The binder covers a largely nonpolar surface formed by helices and a neighboring strand, with acidic side chains along its edges. The target is a RelE/ParE family toxin of a type II toxin-antitoxin system from Pseudomonadota, and the binder is a 71-residue minibinder with two helices. All structures and outcomes here are computed predictions, untested by experiment.

Target: MASPITVHLAEAAWNDLEDLVNFLLTQGDATAPALVDFPFDGLHVLTHQPGIGRPVDQGLRELVLHRGKSGYIVKYRYLPERAAVRVLRIRHQRQAGYTEREI

Starting design: SEELEEEVGEIADPILMPLIAEWAEARREERRREREGESAERAREEAARVLSEIRGFILLYRDIRRALAAQ

Predicted starting complex, target first:
Amino acid sequence: MASPITVHLAEAAWNDLEDLVNFLLTQGDATAPALVDFPFDGLHVLTHQPGIGRPVDQGLRELVLHRGKSGYIVKYRYLPERAAVRVLRIRHQRQAGYTEREI
Amino acid sequence: SEELEEEVGEIADPILMPLIAEWAEARREERRREREGESAERAREEAARVLSEIRGFILLYRDIRRALAAQ
Repeated sequence: MASPITVHLAEAAWNDLEDLVNFLLTQGDATAPALVDFPFDGLHVLTHQPGIGRPVDQGLRELVLHRGKSGYIVKYRYLPERAAVRVLRIRHQRQAGYTEREI
Repeated sequence: SEELEEEVGEIADPILMPLIAEWAEARREERRREREGESAERAREEAARVLSEIRGFILLYRDIRRALAAQ
């Protein structure tokens, strides 16, 4: 059985994750639980399928995660020689400047 | 140092992922109690506690990286 891919977070990705966790803490129990689970599931998928994100510029990949009208984009770099991914950003669609279907 | 920063980052990632799993399990227990008509108050408090631990770890790791970068 192949070893899982190690997931490393760059400083900016740690800050993005902090913002997400702080948001959930301010929502209390009224927050849909899948919001945090959704990005965490994306990080877990990268441990087994590091190539799942679409290639973008210069070796970067984006894993786009949608749930209903919202979602996240995980920007990462796959490092096959180290059996690792380096997560660069974890952005909520509105916070990342993402404009799907914007007029 | 840059090499020390990388080593700390490798340790931090294996710690973060198990904490995330613990939080998800606590949320699953909260939902189970709600479905079964049981009080979910304690399970909700446990999930919030784990999420606060995750935040604390994120902040600690950030402080460590900043201290290393300042050298």

Initially, the binder's first helix sets Asp13 against the target's strand, Leu16 against its Trp14 and Leu17, and Trp23 against its Val36, Asp37 and Phe40. The second helix lies along the target from Glu11 to Leu25. Below, mutations are always in the binder, and three-letter names belong to the target unless marked otherwise.

The first mutant combines glutamate 10 to aspartate, leucine 51 to alanine and arginine 55 to glutamine, and is predicted to weaken binding. The leucine and arginine both cover Val21 and Leu25, and the arginine hydrogen-bonds to Asn22. Shorter side chains may leave that patch exposed, though the mutant cannot be placed reliably.

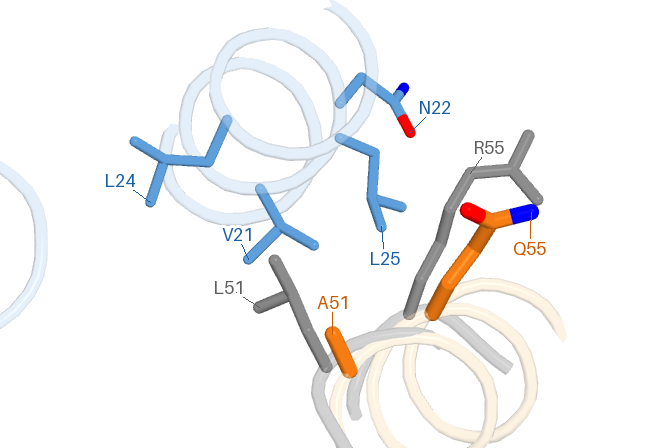
Arginine 55 to glutamine and leucine 51 to alanine are overlaid on the earlier pose near Val21, Asn22 and Leu25, with old side chains gray, new ones orange and target residues blue. Only one of the repeated predictions is pictured each time, with dashes for its possible hydrogen bonds; some don't hold up in repeat predictions, and the text doesn't count them.

With leucine 16 to arginine, arginine 44 to leucine and phenylalanine 57 to tyrosine, the modelled interface deteriorates. No dependable pose emerges. One plausible cost is putting a charge where leucine meets the nonpolar Trp14 and Leu17.

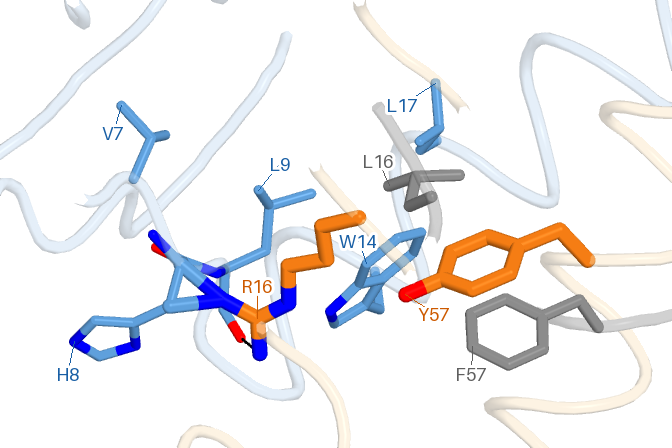
Leucine 16 to arginine and phenylalanine 57 to tyrosine appear with Leu9, Trp14 and Leu17.

Tryptophan 23 to tyrosine is predicted to strengthen binding. The smaller ring keeps Val36 and Phe40 but no longer leans on Asp37, so it may fit this nonpolar patch more comfortably. This mutant becomes the working design.

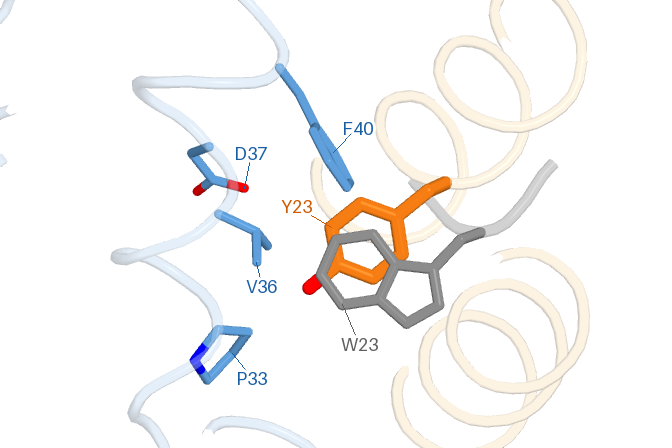
Tryptophan 23 to tyrosine is shown beside Val36, Asp37 and Phe40.

Together, aspartate 13 to valine, leucine 16 to tryptophan and arginine 27 to histidine are predicted to destabilize the complex severely. The pose is uncertain, but tryptophan could crowd Trp14 and Leu17, and histidine is unlikely to preserve the arginine's salt bridge to Asp37.

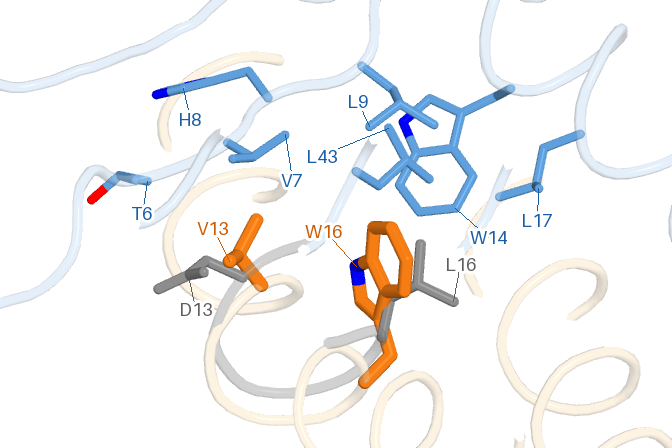
Leucine 16 to tryptophan and aspartate 13 to valine appear with Thr6, His8, Trp14 and Leu17.

Aspartate 13 to isoleucine is predicted to weaken binding. The side chain trades Thr6 for Val7 and Trp14, while binder Ile54 loses Phe40. A strand edge offers hydrogen bonds that an isoleucine side chain cannot make, which may favor a polar residue here.

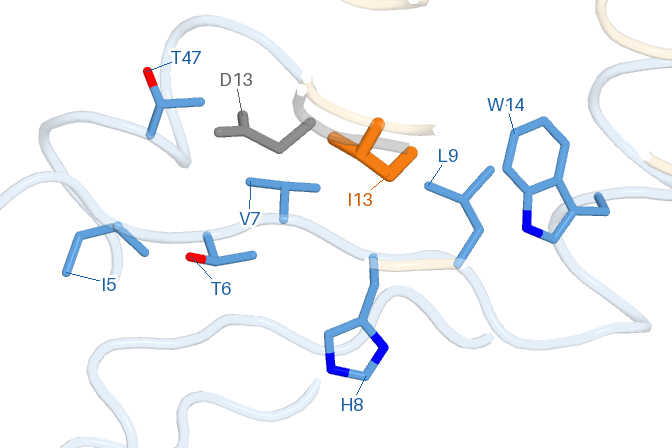
Aspartate 13 to isoleucine is shown near Thr6, Val7 and Trp14.

On changing leucine 51 to aspartate, the modelled interface deteriorates sharply. The leucine sits among Val21, Leu25 and Phe40, where burying a carboxylate would probably be costly, and the mutant finds no convincing placement.

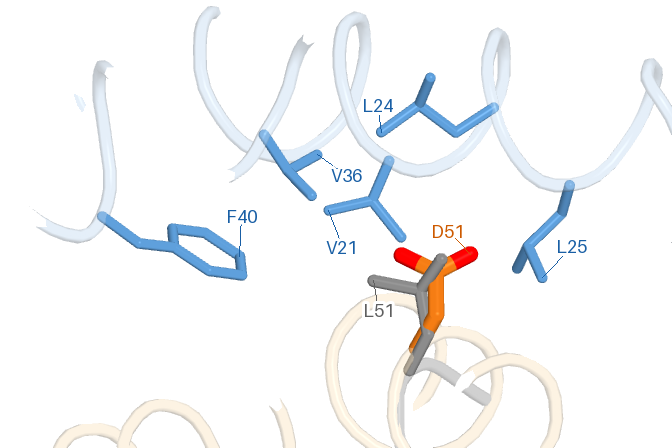
Leucine 51 to aspartate is overlaid on the earlier pose among Val21, Leu25 and Phe40.

A mutant carrying glutamate 10 to threonine, leucine 51 to methionine, arginine 55 to lysine and isoleucine 58 to asparagine is predicted to weaken binding greatly. Its pose is unresolved. The isoleucine touches Trp14, Leu17, Glu18 and Val21, making its polar replacement a suspect, though the mutations cannot be separated.

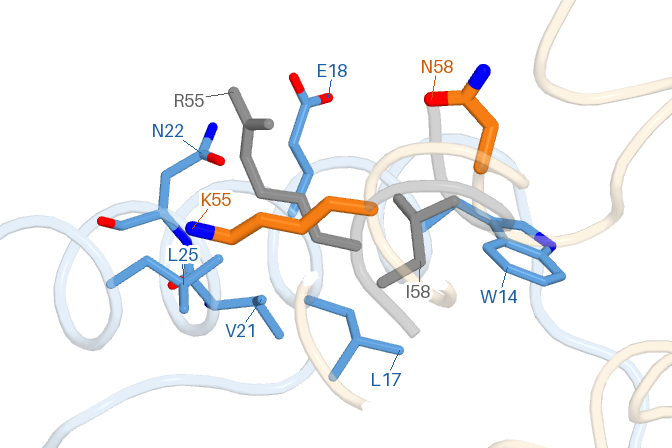
Isoleucine 58 to asparagine and arginine 55 to lysine are overlaid on the earlier pose near Trp14, Val21 and Asn22.

Combining aspartate 13 to isoleucine, alanine 48 to arginine and isoleucine 58 to phenylalanine is predicted to destabilize the complex greatly. The first mutation is already unfavorable alone, and a rigid ring at 58 may fit poorly between Trp14 and Val21. There is no trustworthy pose to confirm this.

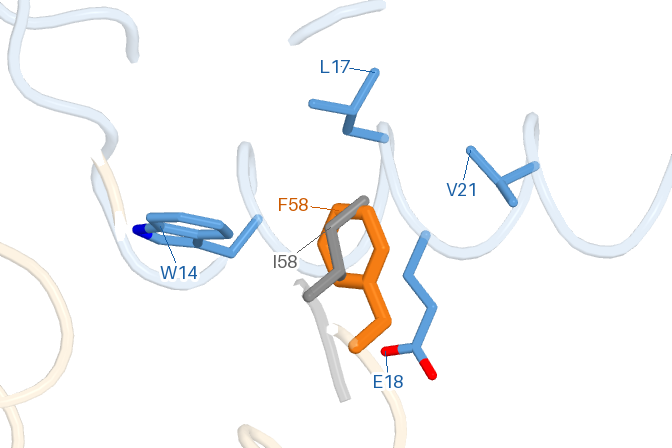
Isoleucine 58 to phenylalanine appears with Trp14, Leu17, Glu18 and Val21.

Glutamate 3 to tyrosine is predicted to weaken binding. The glutamate has no lasting partner, whereas the ring reaches Arg82. Meanwhile binder Tyr23 trades Val36 for Asp37, so the peripheral gain may disturb more central packing.

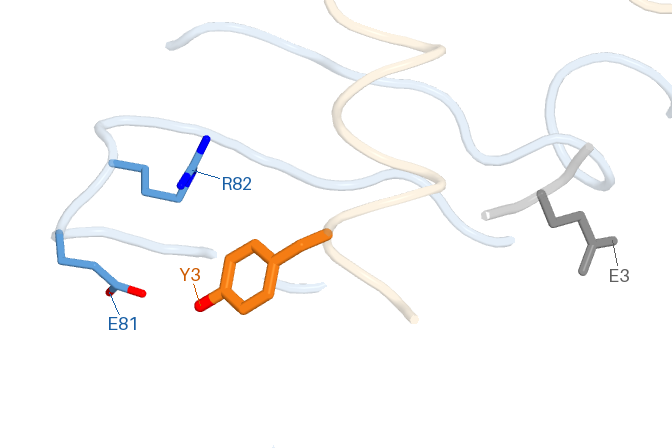
Glutamate 3 to tyrosine is shown near Glu81 and Arg82, with the old binder overlaid on the new pose.

With glutamate 6 to aspartate, glycine 9 to glutamine and methionine 17 to tryptophan, the modelled interface deteriorates. Position 6 keeps its salt bridge to Arg82, the glutamine hydrogen-bonds to the Val7 backbone, and the tryptophan touches Val7 as well as Leu43. However, binder Ile54 and Phe57 lose the target's Phe40 and Trp14 respectively, perhaps outweighing those gains.

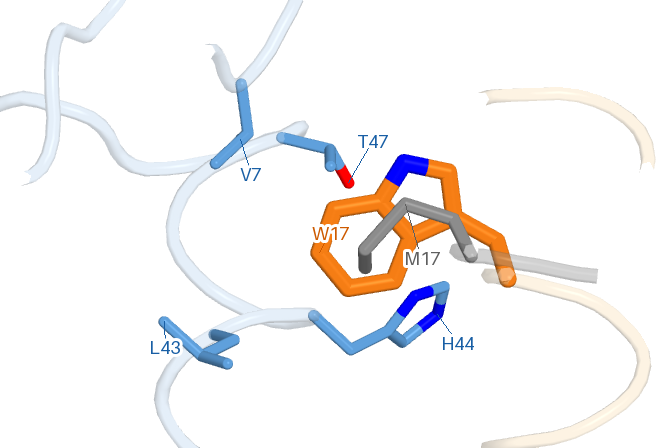
Methionine 17 to tryptophan appears beside Val7 and Leu43.

Phenylalanine 57 to leucine is predicted to strengthen binding greatly. Both side chains rest on Trp14, but the smaller one may let the helices settle differently: binder Leu16 gains the target's Leu9, and binder Arg27 hydrogen-bonds to the target's Ala32 backbone. Some packing on Pro33, Val36 and Phe40 is lost, so the contacts explain the gain only partly. The leucine joins the working design.

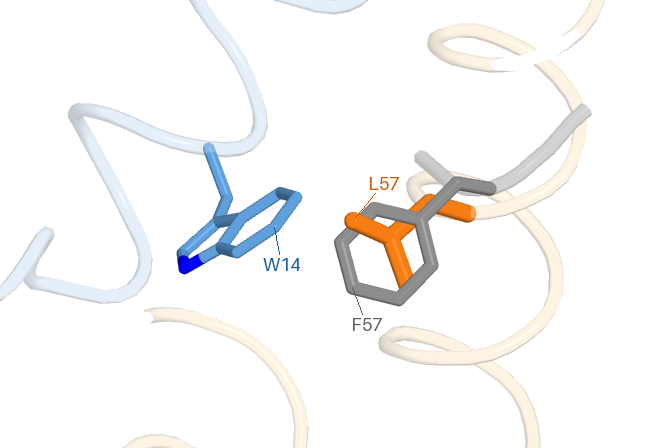
Phenylalanine 57 to leucine is shown against Trp14.

Proline 14 to tryptophan, arginine 27 to glycine, leucine 57 to serine and leucine 59 to tyrosine are jointly predicted to destabilize the complex. Glycine gives up the Asp37 salt bridge and hydrogen bonds to the Ala32 and Pro33 backbone, while serine only grazes Trp14. Neither new aromatic ring makes enough contact to suggest compensation.

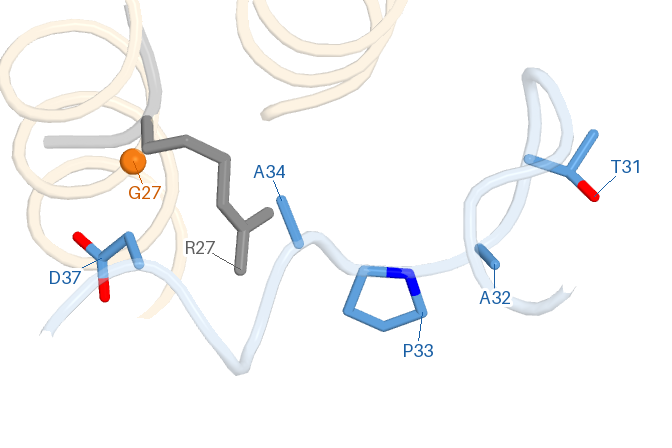
Arginine 27 to glycine appears with Ala32, Pro33 and Asp37.

After tyrosine 23 to tryptophan, arginine 55 to glutamate and leucine 57 to phenylalanine, the modelled interface deteriorates badly. This undoes two favorable mutations and puts an acid where arginine lies across Val21 and Leu25. The pose is unreliable, and the glutamate's own share is unknown.

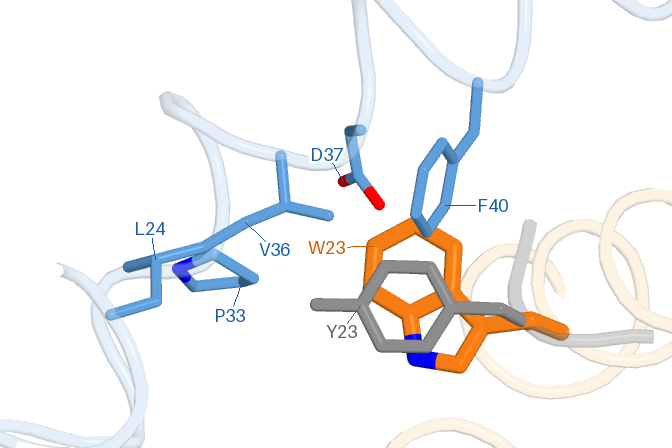
Tyrosine 23 to tryptophan is shown near Val36, Asp37 and Phe40.

Glutamate 7 to arginine, alanine 24 to valine and arginine 55 to isoleucine are together predicted to stabilize the complex. The pose shifts, and valine reaches Phe40 and His44 where alanine only brushed Asp41. Isoleucine gives up the Asn22 hydrogen bond and sits on Val21 and Leu24, while position 7 stays free. Better nonpolar packing is a likely explanation, and all three mutations are carried forward.

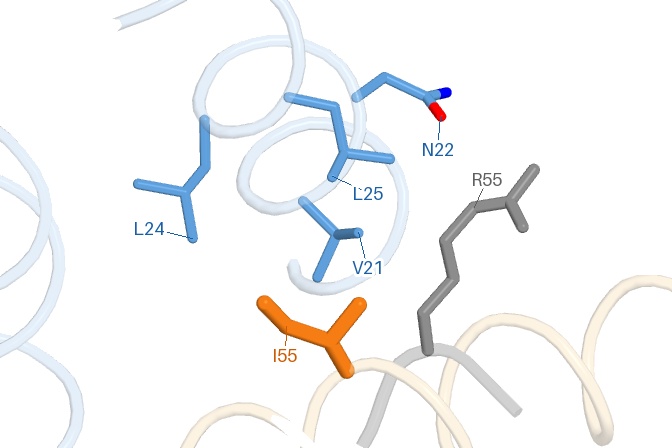
Arginine 55 to isoleucine appears with Val21, Asn22, Leu24 and Leu25.

Arginine 66 to asparagine leaves predicted binding about the same. Neither side chain holds the target consistently in this comparison, and the arginine stays.

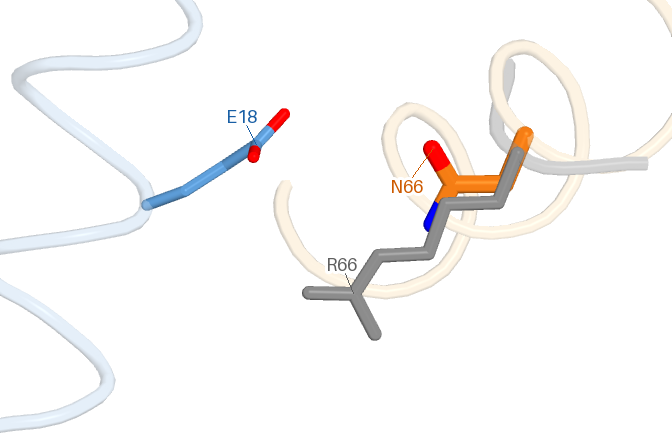
Arginine 66 to asparagine is shown with Glu18.

With alanine 21 to glycine, the modelled interface is essentially unchanged. Either residue merely skims His44, and the working design keeps alanine.

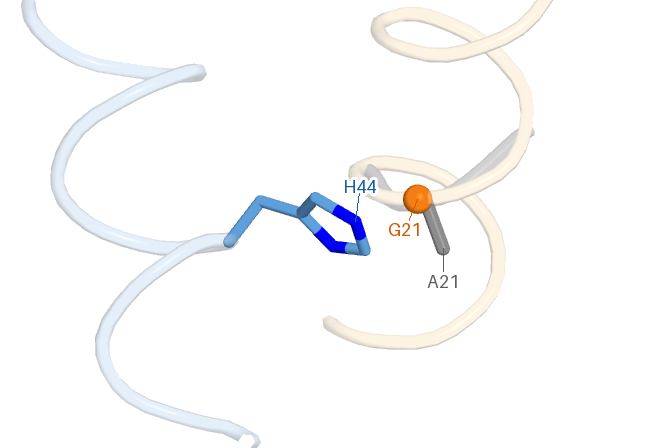
Alanine 21 to glycine appears beside His44.

A mutant joining proline 18 to serine, alanine 21 to glycine, glutamate 45 to arginine and glycine 56 to alanine is predicted to strengthen binding. None of these positions grips the target before or after, though binder Ile58 gains the target's Trp14. Replacing a helical proline and the glycine at 56 may steady the helices, but no single mutation can be credited. All four enter the working design.

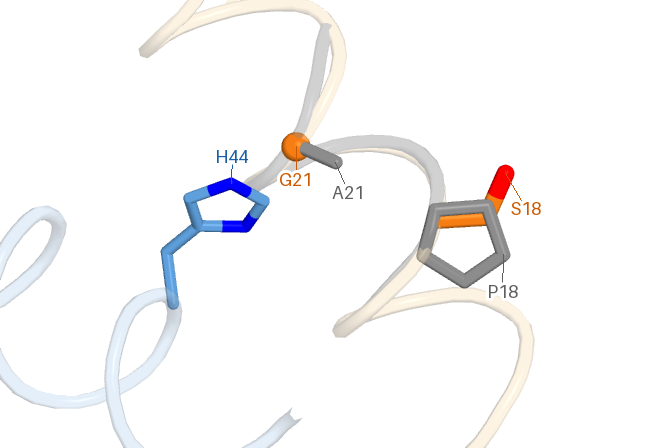
Alanine 21 to glycine and proline 18 to serine are shown with His44.

Glycine 37 to serine is predicted to destabilize the complex severely. Neither residue engages the target from this loop, and binder Arg65 even gains a salt bridge to the target's Glu11, so contacts do not explain it. The turn may need a backbone conformation that glycine adopts more easily.

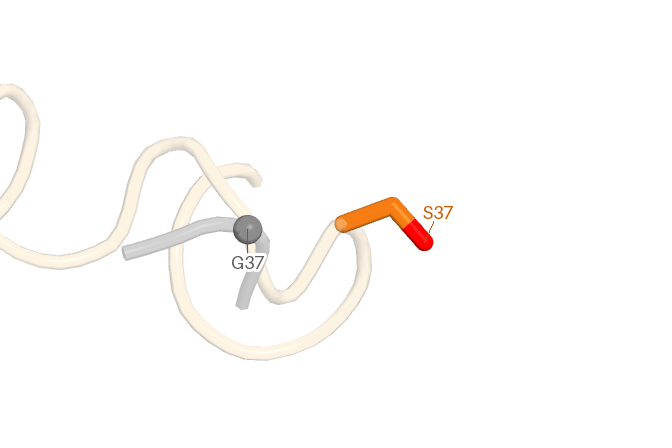
Glycine 37 to serine is shown with the old binder overlaid on the new pose and no target residue nearby.

The best design is therefore the working design that retains glycine 37, and it is predicted to bind far more strongly than the start. Its new binder residues are Arg7, Ser18, Gly21, Tyr23, Val24, Arg45, Ile55, Ala56 and Leu57.

Final design: SEELEERVGEIADPILMSLIGEYVEARREERRREREGESAERARREAARVLSEIIALILLYRDIRRALAAQ

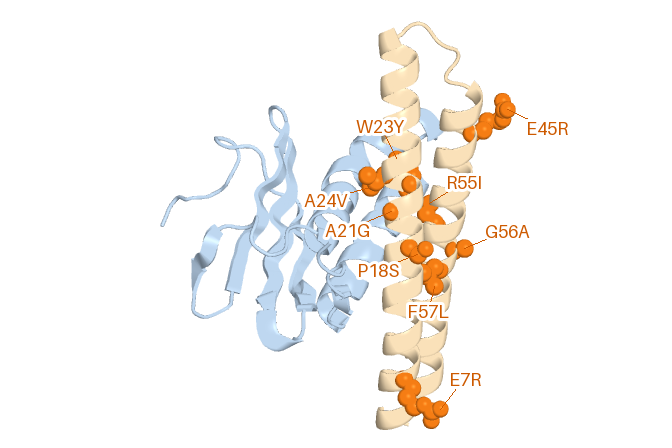
The whole final complex has the target in pale blue, the binder in pale orange and side chains that differ from the start as orange spheres.

The predictions favor a nonpolar face built mostly from medium-sized side chains. Binder Leu16, Leu57, Ile58 and Tyr61 surround the target's Trp14. Binder Ile20, Tyr23, Val24, Leu51 and Ile54 gather on the target's Phe40, while binder Ile55 covers the target's Val21 and Leu24. The clearest preferences are for leucine over phenylalanine at 57 and tyrosine over tryptophan at 23.

Around that face, they favor aspartate at 13 to hydrogen-bond with the strand, and arginines at 27 and 62 to pair with Asp37 and Glu18. They argue against an acid at 51, against serine in place of the loop glycine at 37 and, less certainly because the mutations come in groups, against bulkier or polar replacements at 16 and 58. Extra contacts at the rim appear not to pay when they disturb the central packing.